The target is an immunity protein 35 domain-containing protein from Actinomadura, possibly just one domain of it.

Target sequence: MDAMKHETTAPVSDEEFQRGRLAALGRAVEELTPLRAVVQQPADQGLILYVTRAYNSDIRETVSCRRHRDGWWFFYEWGDPICLADDTMRAARHVASIMGIRI

Starting minibinder sequence: QSIKFKLPPIPAKDLNEFLPDAGLEGETITPVFDTDDLLYTTLETENGKEYEVPRLEVRDALRAYLEKKRKAAQ

This is the structural model for those sequences.
Amino acid sequence: MDAMKHETTAPVSDEEFQRGRLAALGRAVEELTPLRAVVQQPADQGLILYVTRAYNSDIRETVSCRRHRDGWWFFYEWGDPICLADDTMRAARHVASIMGIRI
Amino acid sequence: QSIKFKLPPIPAKDLNEFLPDAGLEGETITPVFDTDDLLYTTLETENGKEYEVPRLEVRDALRAYLEKKRKAAQ
């Protein structure tokens, strides 16, 4: 008799998780740097974090969040892994560095 | 341990444009990033031949390749 079978929260979808991780990275980037960071979903593509310099949007980086094996990772647009997606401060420092921002 | 991330294959001629000193052979190149190798990226041909290229040179070449493709699509 299992009268008290009440539970766990519903699983987060992959898209919802990706959006949360990218949004958290965007907040970390904007806290550490003068860069702008916006989560976007280009047509027929997955979610990305679009990072630009405030005064020159031609200077930009794109970050994605994808599962690899048992972990979620941030990646640059050319496919180079940044770090595990739970470490948004580390990822923000890497993005700042590649965009020429000292912190 | 190390984790390897493979990209989709890229035509060797397109990558050689931005890595001329690497002398990449074959028809396609698969870049392989190893999380434990901070200095080098492996570029693997369709026949399994491997080239070790400085990671920053591969980064710069891939960014240039992607930028060229983006401009060509405009």

All the structures and binding effects that follow were computed, and none was measured.

## Position 7

The first mutant had asparagine in place of Leu7, and it was predicted to improve binding. From its binder loop, the leucine had rested against the target's Trp78 and Gly79. Asparagine instead made a hydrogen bond to the backbone of Trp78. An exposed stretch of backbone offers polar partners that leucine cannot use, which probably explains the gain. This mutant became the running best.

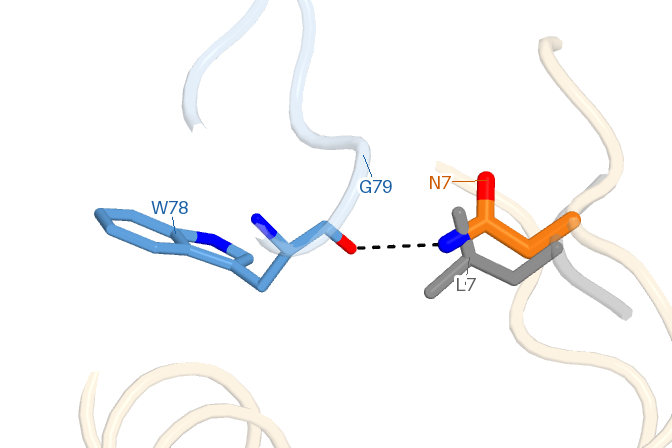
Asparagine in place of Leu7, near the target's Trp78 and Gly79, with the old side chain gray, the new one orange and target residues blue. In every panel, a dashed line is a polar contact in that particular model; the discussion ignores those that don't recur across predictions.

## Position 66

With histidine in place of Leu66, in the binder's second helix, the modelled interface deteriorated sharply. Leucine had lain against the target's Glu77 and Trp78, whereas histidine reached only Trp78. A new contact between the binder's Arg59 and the target's Ile98 did not compensate. Perhaps a flat ring fitted here less well than a branched aliphatic side chain. Leucine stayed.

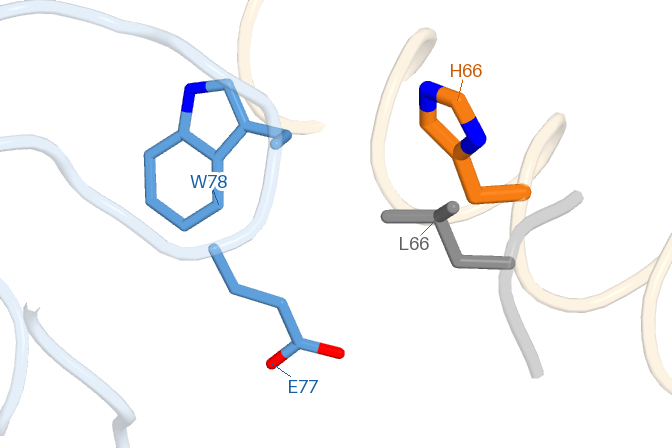
Histidine in place of Leu66, beside the target's Glu77 and Trp78.

## Position 63

Glutamine in place of Arg63, on the same helix, left predicted binding essentially unchanged. The salt bridge to the target's Glu61 became a hydrogen bond, packing against Trp78 survived, and the binder's Arg59 again met the target's Ile98. A long polar side chain apparently sufficed without the charge. The running best kept its arginine.

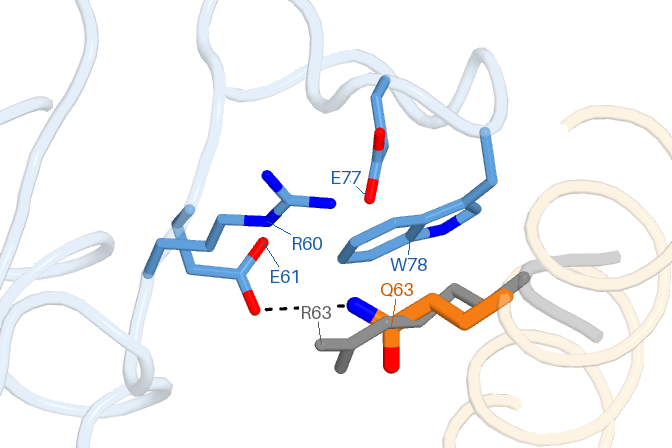
Glutamine in place of Arg63, with the target's Arg60, Glu61, Glu77 and Trp78.

## Position 7 again

Methionine in place of Asn7 was predicted to weaken binding greatly. The hydrogen bond to the backbone of the target's Trp78 disappeared, and methionine only grazed that residue. Two hydrophobic side chains had now fared worse than asparagine, suggesting that the polar contact was what counted. Asparagine was retained.

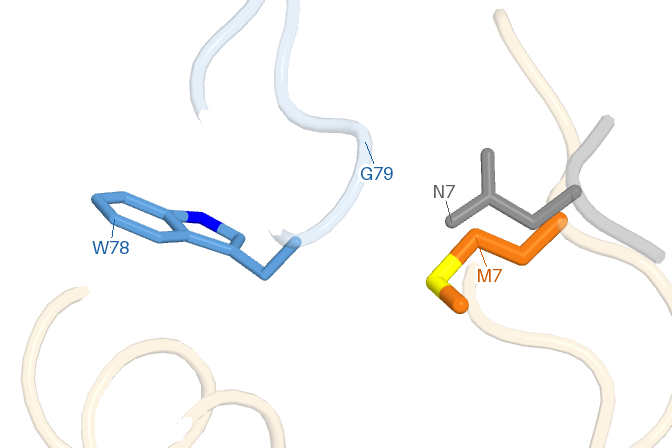
Methionine in place of Asn7, near the target's Trp78 and Gly79.

## Position 70

The next mutant carried tyrosine in place of Arg70, late in the second helix, and was predicted to impair binding. The arginine had sat close to another positive charge, the target's Arg60, and tyrosine replaced that apparent repulsion with packing. This looked like a favorable exchange, so the contacts did not explain the loss. The mutation was dropped.

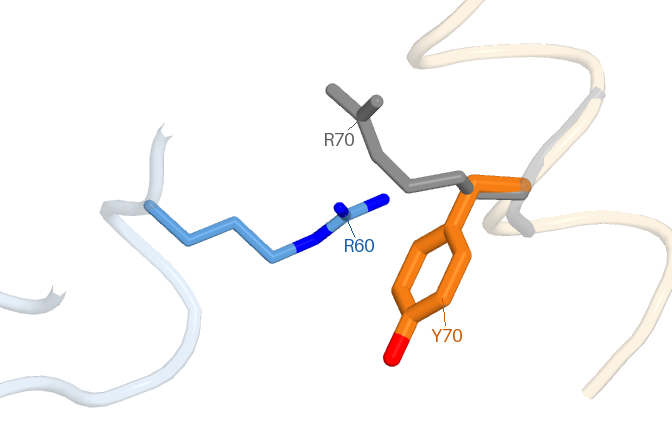
Tyrosine in place of Arg70, by the target's Arg60, with the old binder laid onto the new pose.

## Positions 3 and 5

Two mutations came together, leucine in place of Ile3 and histidine in place of Phe5, and the modelled interface improved. In the binder's opening loop, Ile3 had been touching only the target's Trp73, while leucine also reached His68, Arg69 and Pro81. On the first strand, Phe5 had packed against the target's His68, Trp73, Phe75 and Pro81. Histidine kept the last two contacts and hydrogen-bonded to His68, as a ring containing nitrogen can.

Elsewhere, the binder's Gln1 met the target's Leu84, Arg59 met Ile98, and Arg63 formed a salt bridge with Glu77, while the binder's Thr35 left Trp73. Broader packing and the new hydrogen bond may both have helped, but neither mutation could be credited alone. Both entered the running best.

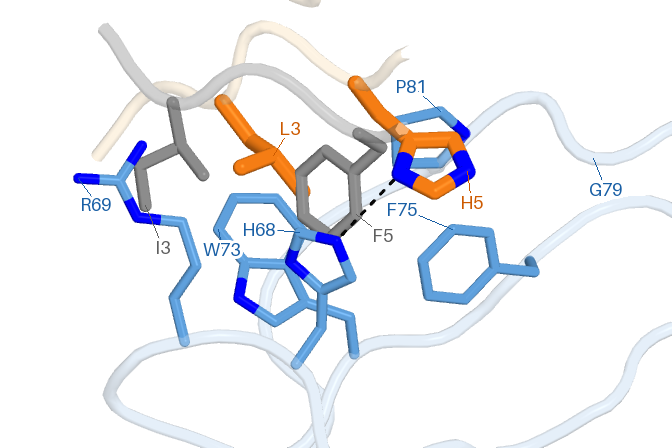
Leucine in place of Ile3 and histidine in place of Phe5, among the target's His68, Arg69, Trp73, Phe75, Gly79 and Pro81.

## Position 62

Phenylalanine in place of Leu62 was predicted to impair binding severely. Leucine had packed against the target's Trp78 from the second helix, but the mutant could not be placed on the target with confidence, so its contacts were unknown. The larger ring may have been too bulky beside the tryptophan. Leucine remained.

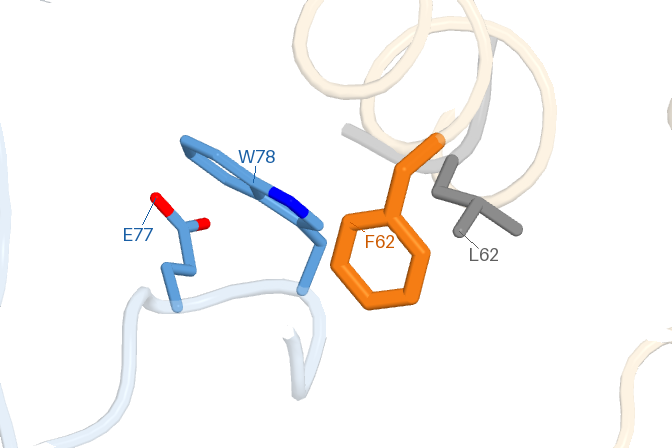
Phenylalanine in place of Leu62, with the target's Glu77 and Trp78.

## Position 35

The modelled interface deteriorated markedly with valine in place of Thr35, in a binder loop. Threonine had touched the target's Pro81, and valine touched both Pro81 and Trp73. However, the binder's Leu3 lost the target's His68 and Pro81, and Gln1 lost Leu84. Exchanging a hydroxyl for a methyl group may have unsettled the binder's N-terminal segment, despite the similar shape. The mutant was set aside.

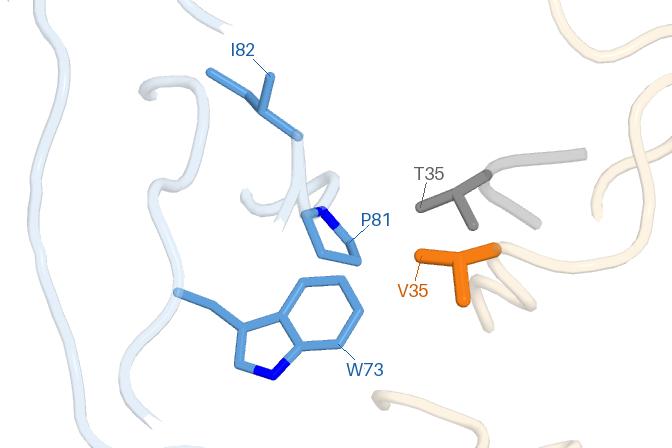
Valine in place of Thr35, near the target's Trp73, Pro81 and Ile82.

## Position 2

Valine in place of Ser2, in the opening loop, was predicted to weaken binding substantially. Serine had only brushed the target's Trp73, and valine only brushed Arg69. The neighbors changed more, as the binder's Gln1 came away from the target's Leu84, and Leu3 from His68 and Trp73. A branched residue possibly altered the loop's path. Serine was kept.

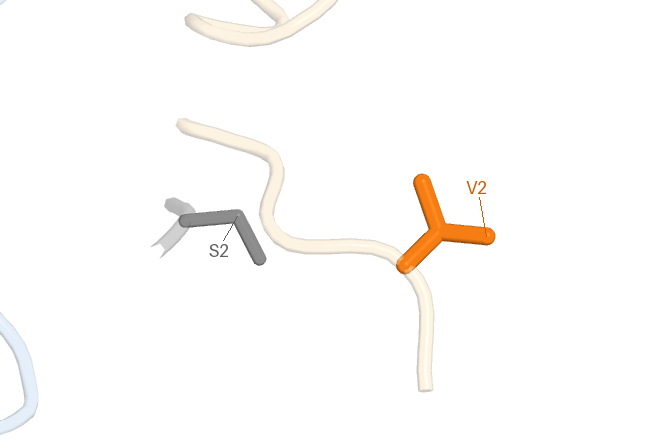
Valine in place of Ser2, with the old binder laid onto the new pose and no target residue close enough to draw.

## Position 43

Phenylalanine in place of Leu43, on the binder's third strand, was predicted to strengthen binding. Neither side chain made a lasting contact with the target, so the contacts offered no explanation. Better packing within the binder was one possibility. The mutant took over as the running best.

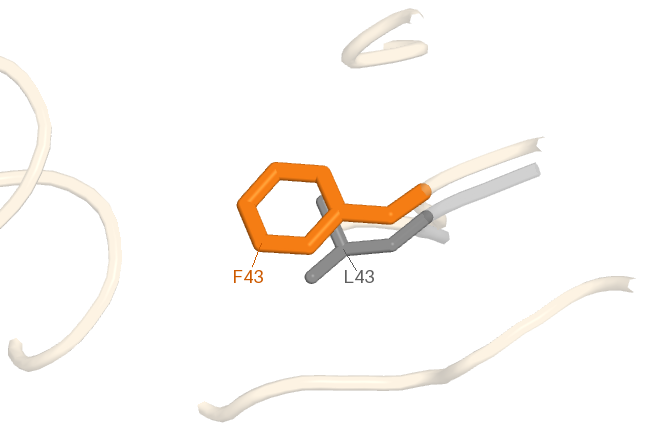
Phenylalanine in place of Leu43, with no target residue close enough to draw.

## Position 55

A mutant with methionine in place of Arg55 was predicted to impair binding heavily. From the second helix, arginine had formed a salt bridge with the target's Asp80, and without it no reliable bound arrangement emerged. Methionine is long but uncharged, so the missing charge pair was the likely cause. Arginine stayed.

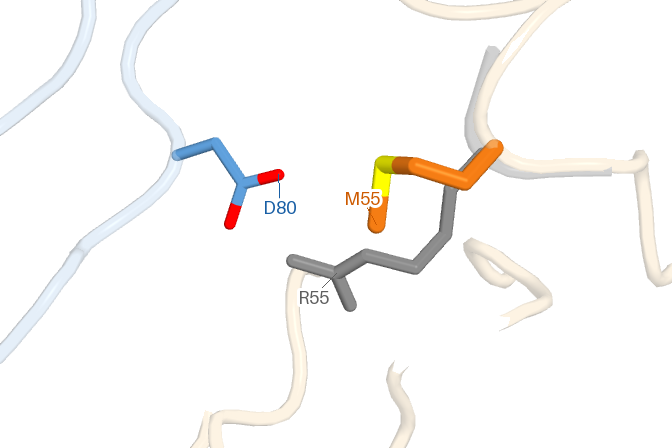
Methionine in place of Arg55, by the target's Asp80, with the mutant laid onto the earlier design's pose.

## Position 3

With tyrosine in place of Leu3, the modelled interface deteriorated. Tyrosine kept leucine's packing against the target's His68, Arg69 and Trp73 and added a hydrogen bond to His68. It lost Pro81, though, and the binder's Gln1 lost a contact it had been making with Trp73. The ring may have been too large to sit as leucine did, and it was not carried forward.

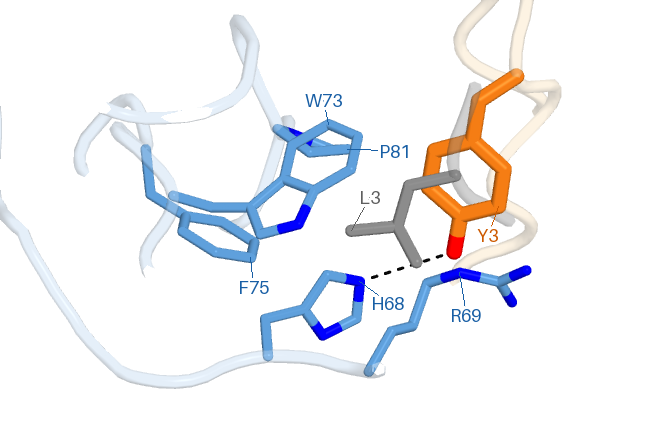
Tyrosine in place of Leu3, among the target's His68, Arg69, Trp73, Phe75 and Pro81.

## Positions 33 and 35

Valine in place of Phe33, together with valine in place of Thr35, was predicted to weaken binding greatly. From the second strand, Phe33 had covered the target's loop from Trp78 through Pro81, whereas the smaller valine reached only Asp80. Position 35 still touched Pro81. The binder's Asn7 gained a hydrogen bond to the target's Asp80, and Asp36 a salt bridge to Arg90, but Gln1 lost Trp73 and Leu84, and Leu3 lost His68.

Losing the ring plausibly hurt, but Val35 had already done badly alone, so the cost at position 33 remained uncertain. Neither mutation was kept.

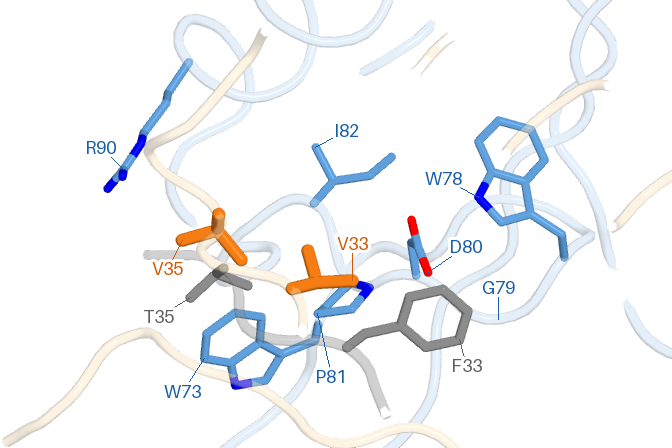
Valines in place of Phe33 and Thr35, with the target's Trp73, Trp78 through Ile82, and Arg90.

## Position 70 again

Alanine in place of Arg70 was predicted to weaken binding. It removed the positive charge near the target's Arg60 and made no stable contact itself. The binder's Glu67 gained a salt bridge with Arg60, while Gln1 lost the target's Trp73. As with tyrosine, relieving the apparent repulsion did not help, and the contacts gave no clear reason. Arginine remained.

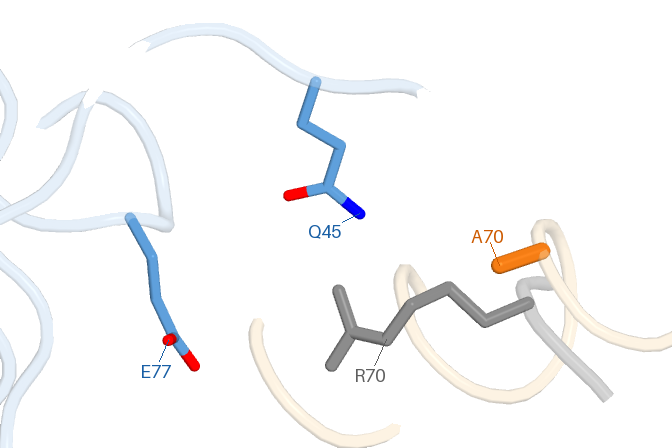
Alanine in place of Arg70, with the target's Gln45 and Glu77.

## Positions 1 and 3

This mutant combined isoleucine in place of Gln1 with tyrosine in place of Leu3, and was predicted to impair binding. Glutamine had lain against the target's Trp73 and Leu84, but isoleucine merely skimmed Arg90. Tyrosine hydrogen-bonded to the target's His68 and packed against Arg69 and Trp73, giving up leucine's packing with His68 and Pro81. The binder's Thr35 gained Trp73, and Asp36 paired with the target's Arg90. Since tyrosine alone had also been unfavorable, isoleucine's share was unclear. The running best stood.

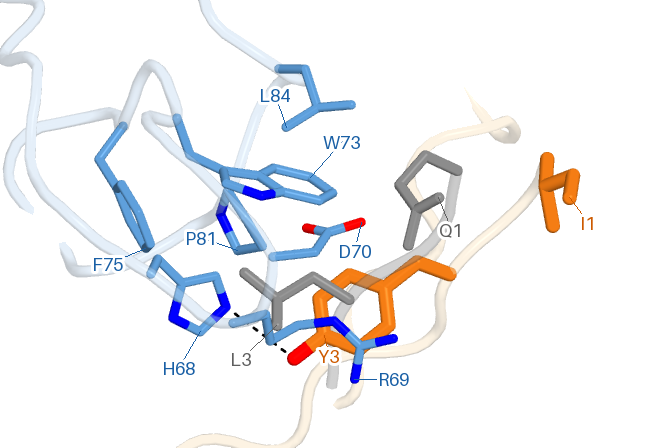
Isoleucine in place of Gln1 and tyrosine in place of Leu3, with the target's His68, Arg69, Asp70, Trp73, Phe75, Pro81 and Leu84.

## Position 66 again

Phenylalanine in place of Leu66 made the modelled interface deteriorate steeply. Both side chains packed against the target's Trp78. Elsewhere, the binder's Asn7 gained the target's Gly79 and Gln1 lost Trp73, changes that hardly explained so large a loss. A polar ring and a nonpolar ring had now both fared badly, pointing to shape as the problem. Leucine was retained.

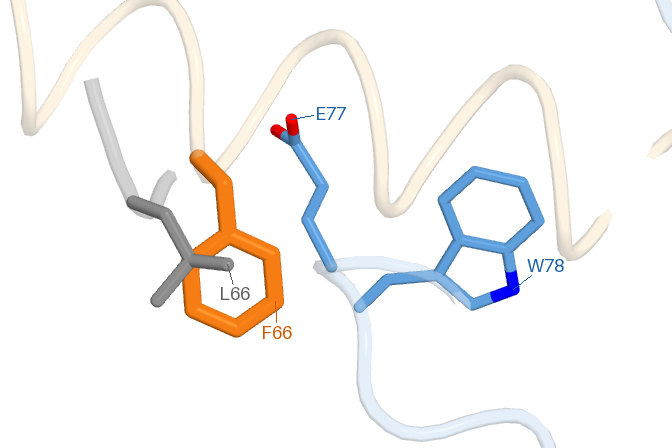
Phenylalanine in place of Leu66, beside the target's Glu77 and Trp78.

## Position 59

Serine in place of Arg59, in the second helix, was predicted to weaken binding drastically. In the running best, this arginine formed a salt bridge with the target's Glu61, packed against Trp78 and Ile98, and hydrogen-bonded to the Ile98 backbone. The mutant gave no trustworthy pose. Serine presumably lacked both the reach and the charge for these roles, and it was discarded.

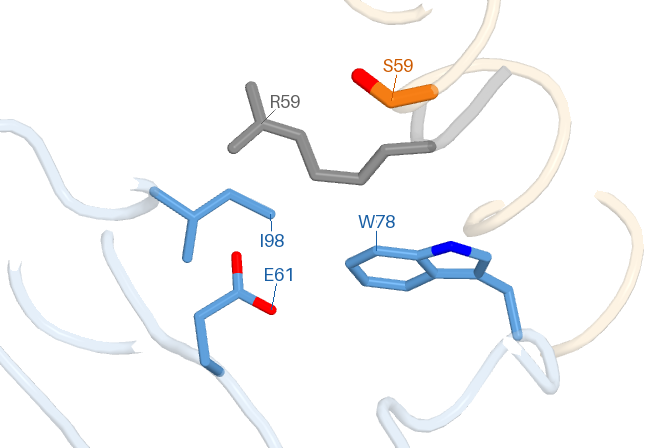
Serine in place of Arg59, with the target's Glu61, Trp78 and Ile98 and the mutant laid onto the earlier design's pose.

## Position 3 again

Phenylalanine in place of Leu3 was predicted to impair binding. It touched the same target residues as leucine, namely His68, Arg69, Trp73 and Pro81, but the binder's Gln1 lost Trp73, as it had with tyrosine. An aromatic ring here may have crowded that neighboring contact. Leucine stayed.

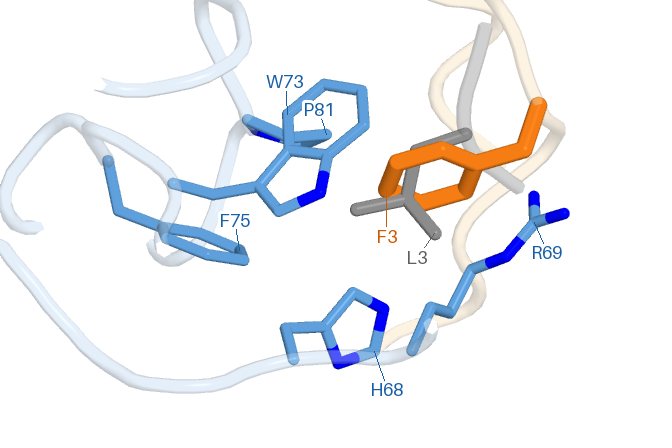
Phenylalanine in place of Leu3, among the target's His68, Arg69, Trp73, Phe75 and Pro81.

## What the target wants

The best design overall was the one reached with the mutation at position 43. It carried Leu3, His5, Asn7 and Phe43, had a confidently modelled interface, and was predicted to bind far better than the starting design.

Final sequence: QSLKHKNPPIPAKDLNEFLPDAGLEGETITPVFDTDDLLYTTFETENGKEYEVPRLEVRDALRAYLEKKRKAAQ

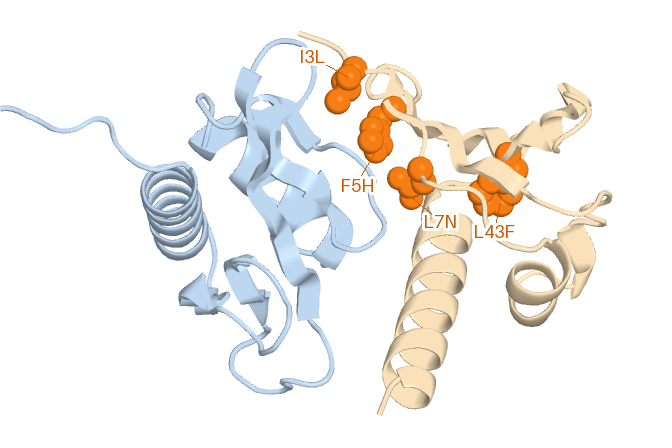
The final complex, with the target pale blue, the binder pale orange and the side chains that differ from the start shown as orange spheres.

The predictions favored a binder built around the target's loop from Trp78 to Pro81. Leucines at binder positions 62 and 66 suited Trp78, asparagine at 7 supplied a hydrogen bond to its backbone, and Phe33 spanned the loop, although that ring was never changed alone. The target's acidic residues called for arginine at binder position 55, facing Asp80, and at 59, reaching Glu61 and Ile98. Position 63 accepted either arginine or glutamine.

On the target's patch around His68, Trp73 and Phe75, the predictions favored the binder's Leu3 and His5 as a pair, with the small polar Ser2 and Thr35 left intact. They also preferred Phe43 and Arg70, for reasons the contacts did not reveal.

The changes to avoid, by these predictions, were aromatic rings at binder positions 3, 62 and 66, hydrophobic side chains at 7, valine at 2 or 35, and loss of the arginines at 55, 59 or 70.